Designing a minibinder against mouse DnaJC7

A tryptophan, the only one in the target sequence, sits at the edge of a largely helical site on mouse DnaJ heat shock protein family (Hsp40) member C7. All structures and binding effects described here come from computer models, and none has been tested by experiment.

Target sequence: MAATAECDVVMAATEPELLEDEDAKREAESFKEQGNAYYAKKDYNEAYNYYTKAIDMCPNNASYYGNRAATLMMLGRFREALGDAQQSVRLDDSFVRGHLREGKCHLSLGNAMAACRSFQRALELDHKNAQAQQEIGFQVWKCTSLDSAGLACVRPSSQ

Starting binder: SEAEKELKELLKDIKKAKKEASKHNKEVGDALEKIIELLEKALKKFNPKYLVDIIEVLMEAKKKLKSEEEREIFKEIGKRLYEIVIKMNQ

Computed backbone of the complex, before any changes:
């Protein structure tokens, strides 16, 4: 059976990649732990650098993007943080913290409806999530409480 | 529950407001009808999608308000619904 021999050869050729993946995962976890240490010291620039190294080693790990998103949020780099938060939930749609971070990024960027949709996903996954519930509730109040005069505080009122 | 009771009271008030508002502003009346439908669904079986859909209705309706009376209707809905949402996990 010639097809069996070809399958064996193909499978054998992929064995070295599994070993490299395991070493890469171990090194990526080491970088993540170093990033965590810098984050705890509030050195967010170094935390960002180490989470980036973790991502470079293992680009399919949702938690690394989630950690870098949180770091970027602390640096006030909200559009970059949004991109990382979105990648984290693309890789793992059940990642409740990823949806919460995405929602907070949208709020910081002034995208209230997109934030609400992110918080909705978090509540669908974790119906007791107090943060998502409070944020959705606040948006209910906010969208009806601010009038044109409140928004016009940035601009003089007109007659 | 307390939240459920408050939601039923809010529904009664919204239905009353819809009857009056529809006489003067069809788009406000239509928005209030959508909110009623979503709140009735929430009473049967809560889903956070209904709250987010209500937010979308409120944001769109805000653009089409013609009077301070209409604005006050939506402010009251927002306040009461916010208070209900906060109490749901208590």
């Amino acid at each position: 059976m010639a097809a069996t021999a070809e399958c064996d050869v193909v499978m054998a050729a992929t064995e070295p990649e599994l070993l490299e993946d395991e070493d890469a995962k171990r090194e990526a976890e080491s970088f993540k732990e170093q990033g965590n240490a810098y984050y705890a010291k509030k050195d967010y620039n170094e935390a960002y650098n180490y989470y980036t190294k973790a991502i470079d080693m293992c680009p399919n790990n949702a938690s690394y993007y989630g950690n870098r998103a949180a770091t970027l949020m602390m640096l006030g780099r909200f559009r970059e943080a949004l991109g990382d938060a979105q990648q984290s939930v693309r890789l793992d749609d059940s990642f409740v913290r990823g949806h919460l971070r995405e929602g907070k990024c949208h709020l910081s960027l002034g995208n209230a409806m997109a934030a609400c949709r992110s918080f909705q996903r978090a509540l669908e996954l974790d119906h007791k999530n107090a943060q998502a519930q409070q944020e959705i509730g606040f948006q209910v109040w906010k969208c009806t409480s601010l009038d044109s005069a409140g928004l016009a505080c940035v601009r003089p009122s007109s007659q | 529950s307390e939240a459920e009771k408050e939601l039923k009271e809010l529904l009664k008030d919204i239905k009353k407001a819809k009857k009056e508002a529809s006489k003067h502003n069809k788009e406000v009346g239509d928005a209030l009808e959508k909110i009623i439908e979503l709140l009735e669904k929430a009473l049967k079986k809560f889903n956070p999608k209904y709250l987010v859909d209500i937010i979308e209705v409120l944001m769109e309706a805000k653009k089409k308000l013609k009077s301070e009376e209409e604005r006050e209707i939506f402010k009251e809905i927002g306040k009461r619904l916010y208070e209900i949402v906060i109490k749901m996990n208590q």

The 90-residue binder meets the target through its helices 3 and 4. Below, residues numbered up to 90 are the binder's, and those above 100, including that tryptophan, Trp141, are the target's. Each mutant is made from and compared with the parent sequence, meaning the best design so far.

1. Is p.Lys62Glu with p.Leu81Phe a neutral change for binding? No, it is predicted to be strongly detrimental. On helix 3, Lys62 donates a hydrogen bond to the backbone of the target's Leu146, which glutamate cannot do. On helix 4, Phe81 rests on Val140 as leucine does. Helix 3 also loses contact with Ile136, Gln139 and Thr144, a wider loosening that may explain the drop. The parent sequence stays.

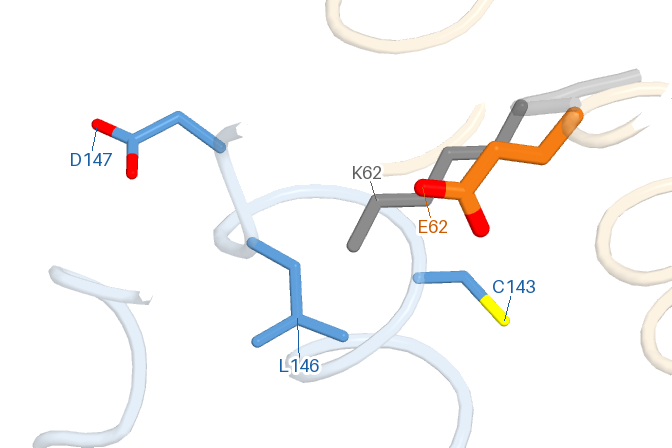
The p.Lys62Glu mutation near target Cys143, Leu146 and Asp147, with the old side chain gray, the new one orange and target residues blue. The close-ups each come from a single predicted structure, whose polar contacts are dashed; the description keeps to bonds found in a majority of the models.

2. Which way does binding move with p.Lys62Asn and p.Asn89Phe? Upward: predicted binding improves. Asn62 also gives up the bond to Leu146, so that bond appears dispensable. At the end of helix 4, Phe89 trades asparagine's hydrogen bond to Gln133 for packing against both Gln133 and Leu123. Covering nonpolar surface with a ring is a plausible source of the gain, though neither mutation is tried alone. This mutant becomes the parent sequence.

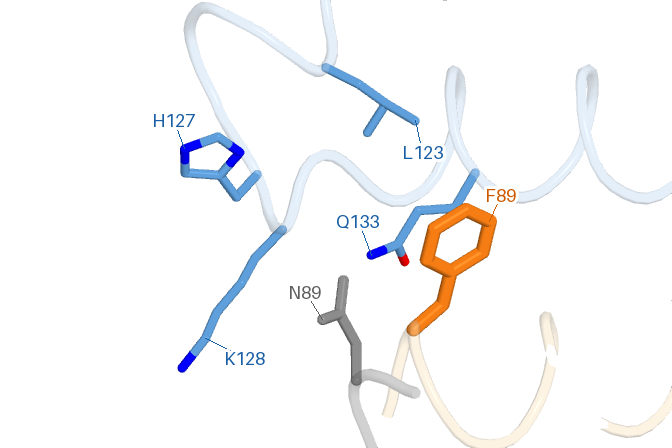
The p.Asn89Phe mutation beside target Leu123, His127, Lys128 and Gln133.

3. Does the mutant with p.Glu37Lys, p.Leu38Ile, p.Asn62Lys and p.Phe89Asn show enhanced affinity? No, predicted affinity is greatly diminished. Positions 37 and 38, on helix 2, make no lasting target contact. Lys62 bonds to the backbone of Cys143, but Asn89 leaves Leu123 and Gln133 for Ala130, and the binder's Asp53 loses its salt bridge to Arg117. Removing the ring is a likely cause. The parent sequence stays.

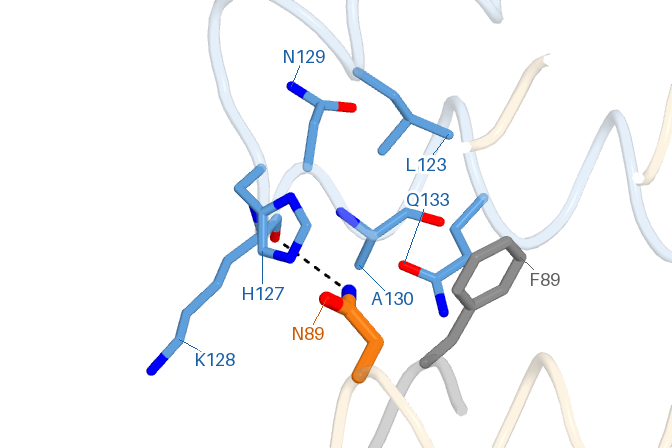
The p.Phe89Asn mutation near target Leu123, Ala130 and Gln133.

4. Are p.Asn47His, p.Leu51Ile, p.Asn62Lys and p.Ile86Met together neutral? No, the models find them beneficial. In the loop before helix 3, His47 settles against Glu124, which asparagine only grazes. Ile51 touches Ile136 and Val140 more lightly than leucine, while Lys62 and Met86 merely brush the target. The unchanged Phe89 now also reaches Ile136, suggesting a better seat for its ring. No single mutation can take the credit, and all four pass into the new parent sequence.

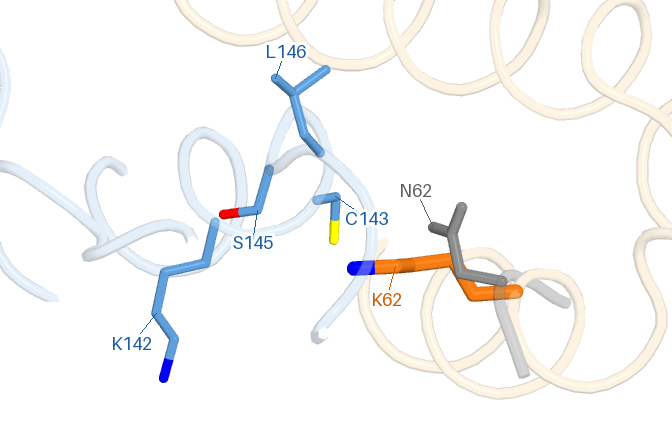
The p.Asn62Lys mutation near target Lys142, Cys143, Ser145 and Leu146.

5. In which direction do p.Ile55Val and p.Glu56Lys shift binding? Downward: modeled binding deteriorates. Valine, one carbon shorter, keeps Gln139 and Val140 but no longer reaches Cys116. Lys56 still lies against Met113, yet puts a positive charge where glutamate pairs with the target's Arg117. The Asp53 salt bridge disappears too, so both packing and charge pairing on helix 3 probably suffer. The mutant is set aside.

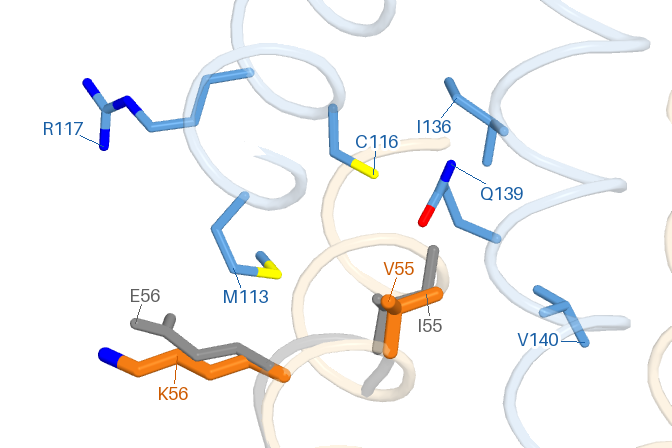
The p.Ile55Val and p.Glu56Lys mutations facing target Met113, Cys116, Arg117, Gln139 and Val140.

6. Do p.Lys49Ala and p.Phe89Ala raise affinity above that of the parent sequence? No, computed affinity falls sharply. Lys49, on helix 3, lies against Gln120, and Phe89 covers Leu123, Gln133 and Ile136. Alanine's methyl group barely reaches the target from either position. A new backbone hydrogen bond from the binder's Met86 to Gln133 apparently cannot replace the lost packing, and neither mutation is kept.

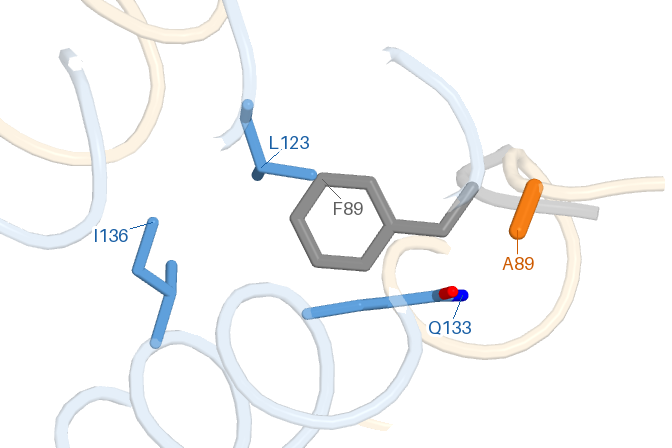
The p.Phe89Ala mutation beside target Leu123, Gln133 and Ile136.

7. Is p.Ile51Leu with p.Ile55Val neutral for binding? No, it is predicted to be very detrimental. Leu51 only skims Ile136, and Val55 again falls short of Cys116. Farther away, Phe89 loses both Ile136 and its backbone hydrogen bond to Gln133. These conservative swaps may alter how the two helices sit together on the target. The parent sequence is unchanged.

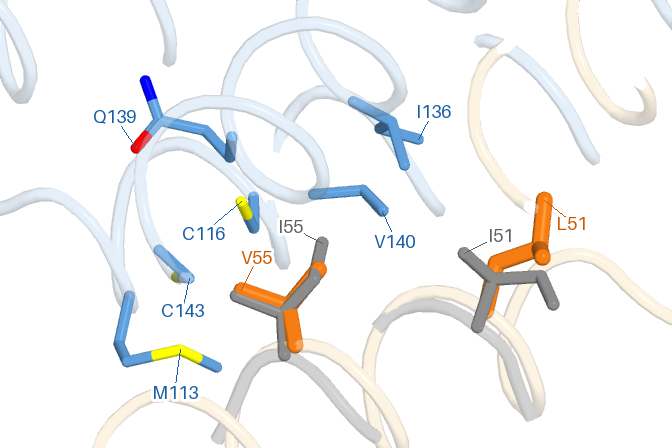
The p.Ile55Val and p.Ile51Leu mutations near target Cys116, Ile136, Gln139 and Val140.

8. What direction does binding take with p.Glu56Tyr and p.Met59Leu? Downward: it weakens in the model. Both helix 3 positions keep their contact with Met113, and Leu59 adds Cys143. Uncharged tyrosine, however, cannot form a salt bridge with Arg117. As in mutant 5, Asp53 and Val52 also disengage from that arginine, suggesting that Glu56 helps hold it in place. The parent sequence stays.

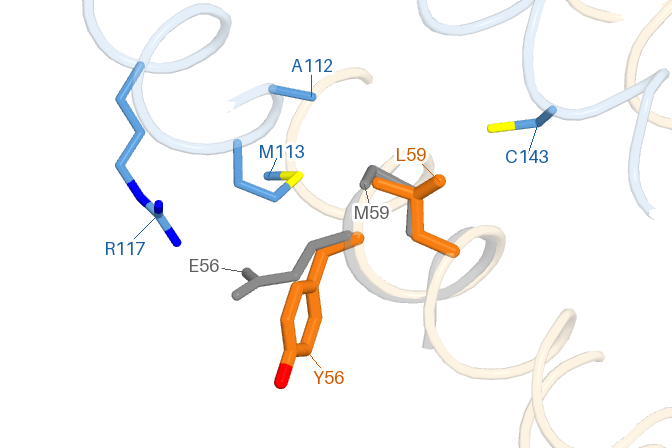
The p.Met59Leu and p.Glu56Tyr mutations near target Ala112, Met113, Arg117 and Cys143.

9. Is affinity enhanced by p.Ile51Met, p.Leu58Met, p.Lys79Tyr and p.Phe89Tyr? No, it is expected to be much lower. Met58 and Tyr79 preserve the old contacts with Cys143 and Trp141, respectively, but Met51 has no stable target partner. Tyr89 keeps Leu123 and Gln133 while losing Ile136, perhaps because its hydroxyl suits that nonpolar spot poorly. These modest changes do not fully explain so large a drop. None is retained.

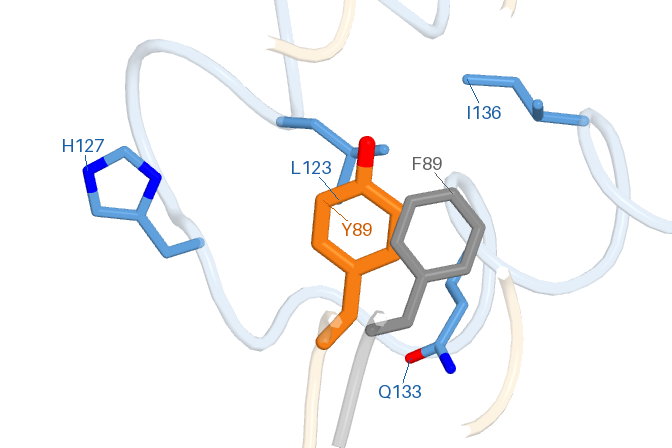
The p.Phe89Tyr mutation beside target Leu123, His127, Gln133 and Ile136.

10. Are p.Leu58Asn and p.Phe89Ser neutral as a pair? No, they are computed to be highly detrimental. In the parent sequence, Leu58 rests on Cys143 and Phe89 covers the patch around Leu123. Small polar replacements probably weaken both areas at once, but the mutant has no reliable modeled placement from which to read new contacts. It is discarded.

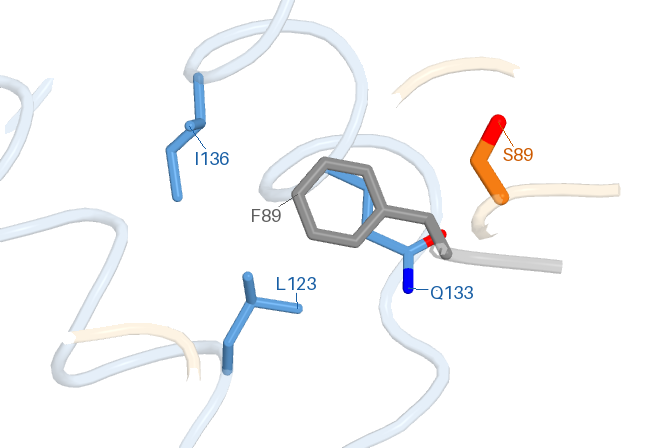
The p.Phe89Ser mutation near target Leu123, Gln133 and Ile136.

11. Which way do p.Asp53Ala and p.Ile55Arg move binding? Steeply downward, by prediction. Alanine removes a negative partner of the target's Arg117, and the new arginine brings a long, charged side chain to where isoleucine fits against Cys116, Gln139 and Val140. Burying an unpaired charge is usually costly, although this remains an inference because the model finds no convincing arrangement. The parent sequence stays.

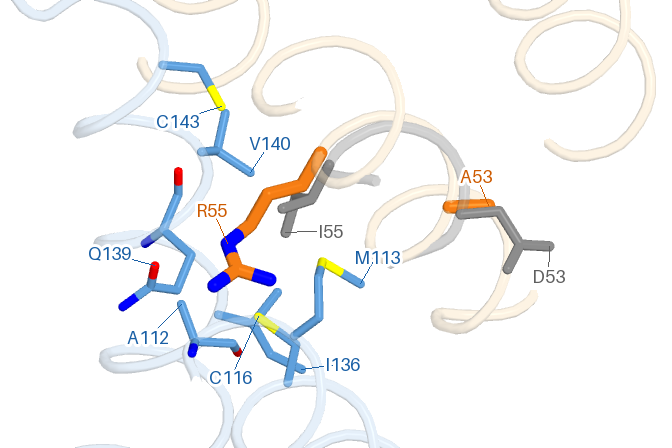
The p.Ile55Arg and p.Asp53Ala mutations, laid onto the parent's pose, near target Met113, Cys116, Gln139 and Val140.

12. Does the mutant with p.Ile55Val, p.Glu56Trp, p.Lys75Tyr and p.Leu81Ser gain affinity? No, predicted affinity drops greatly. The mutations shorten the side chain facing Cys116, remove a charge paired with Arg117, put a ring where lysine meets Thr144, and replace the leucine on Val140 with a small polar residue. The modeled complex is too uncertain to show which matters most, and the mutant is dropped.

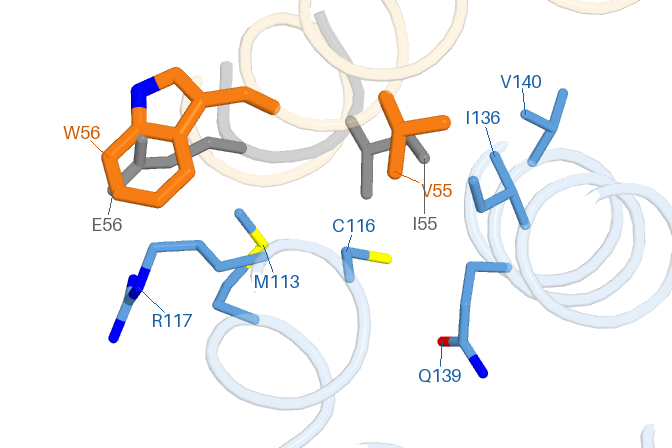
The p.Ile55Val and p.Glu56Trp mutations near target Met113, Cys116, Arg117 and Val140.

13. Is p.Ile55Met with p.Gly78Met a neutral change? No, the models rate it as strongly detrimental. Met55, like valine, misses Cys116. On helix 4, Gly78 scarcely touches Val140 and Thr144, whereas methionine presses on both and on Cys143. Meanwhile Val52 loses Gln120 and Ile136, and Leu58 loses Cys143, so the added bulk may push helix 3 away. The parent sequence stays.

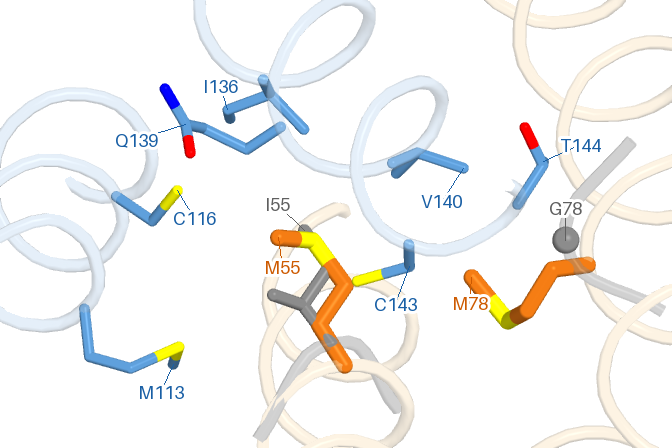
The p.Ile55Met and p.Gly78Met mutations near target Cys116, Val140, Cys143 and Thr144.

14. How does binding shift with p.Ile51Met, p.Leu58Ile, p.Tyr82Met and p.Phe89Met? Downward: predicted binding deteriorates severely. Ile58 adds Thr144 to its contact with Cys143, but Met51 again drifts off the target. Met82 keeps Gly137 and Trp141 while losing Pro156, Met89 loses Ile136, and the unchanged Ile55 leaves Cys116. Flexible methionines may be poor substitutes for flat rings on helix 4. None of these mutations is kept.

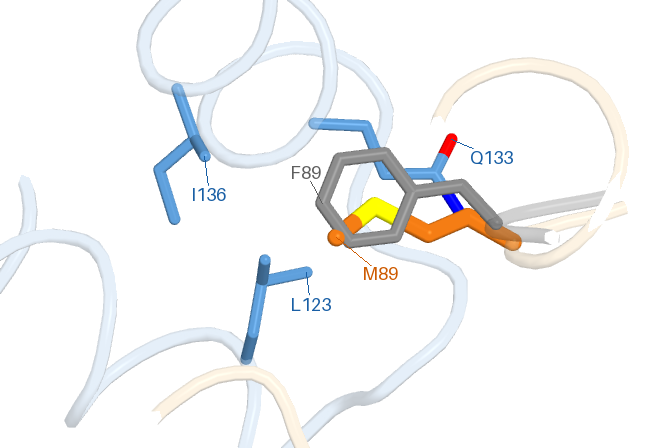
The p.Phe89Met mutation beside target Leu123, Gln133 and Ile136.

15. Do p.His47Lys, p.Glu56Val, p.Gly78Ile and p.Phe89Asp enhance affinity? No, computed affinity is far lower, and no dependable binding geometry emerges. Lysine could in principle pair with Glu124, which histidine touches. However, Val56 cannot pair with Arg117, Ile78 may crowd Val140 and Thr144, and Asp89 replaces the ring on Leu123 and Ile136 with a charge. The parent sequence stays.

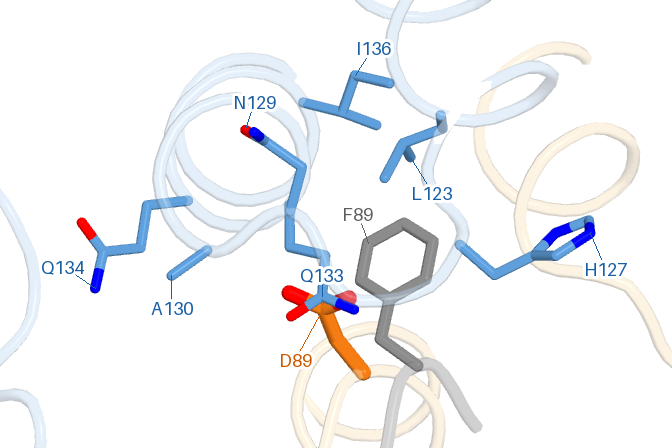
The p.Phe89Asp mutation, laid onto the parent's pose, near target Leu123, His127, Gln133 and Ile136.

The best design overall is mutant 4, which has a confidently modeled interface and is predicted to bind far better than the starting binder. It carries p.Asn47His, p.Leu51Ile, p.Ile86Met and p.Asn89Phe, with position 62 back to lysine.

Final binder: SEAEKELKELLKDIKKAKKEASKHNKEVGDALEKIIELLEKALKKFHPKYIVDIIEVLMEAKKKLKSEEEREIFKEIGKRLYEIVMKMFQ

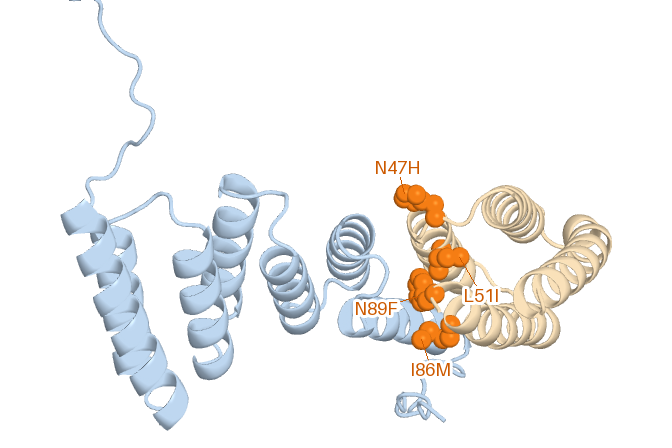
The whole final complex, with the target pale blue, the binder pale orange and side chains that differ from the start shown as orange spheres.

Because every mutant combines mutations, preferences at single positions are inferences. On helix 4, the predictions favor phenylalanine at binder position 89 over the target's Leu123, Gln133 and Ile136, leucine at 81 on Val140, and tyrosine at 82 beside Trp141 and Pro156. On helix 3, they favor nonpolar side chains at 52, 55, 58 and 59, especially an isoleucine at 55 that reaches Cys116, and acidic ones at 53 and 56 to pair with Arg117. His47, Ile51 and Met86 are favored as a group.

The predictions argue against small, polar or charged residues at 89, where even tyrosine and methionine appear only in weaker mutants. They also disfavor reshaping or charging position 55, removing the acids facing Arg117, and adding bulk at Gly78.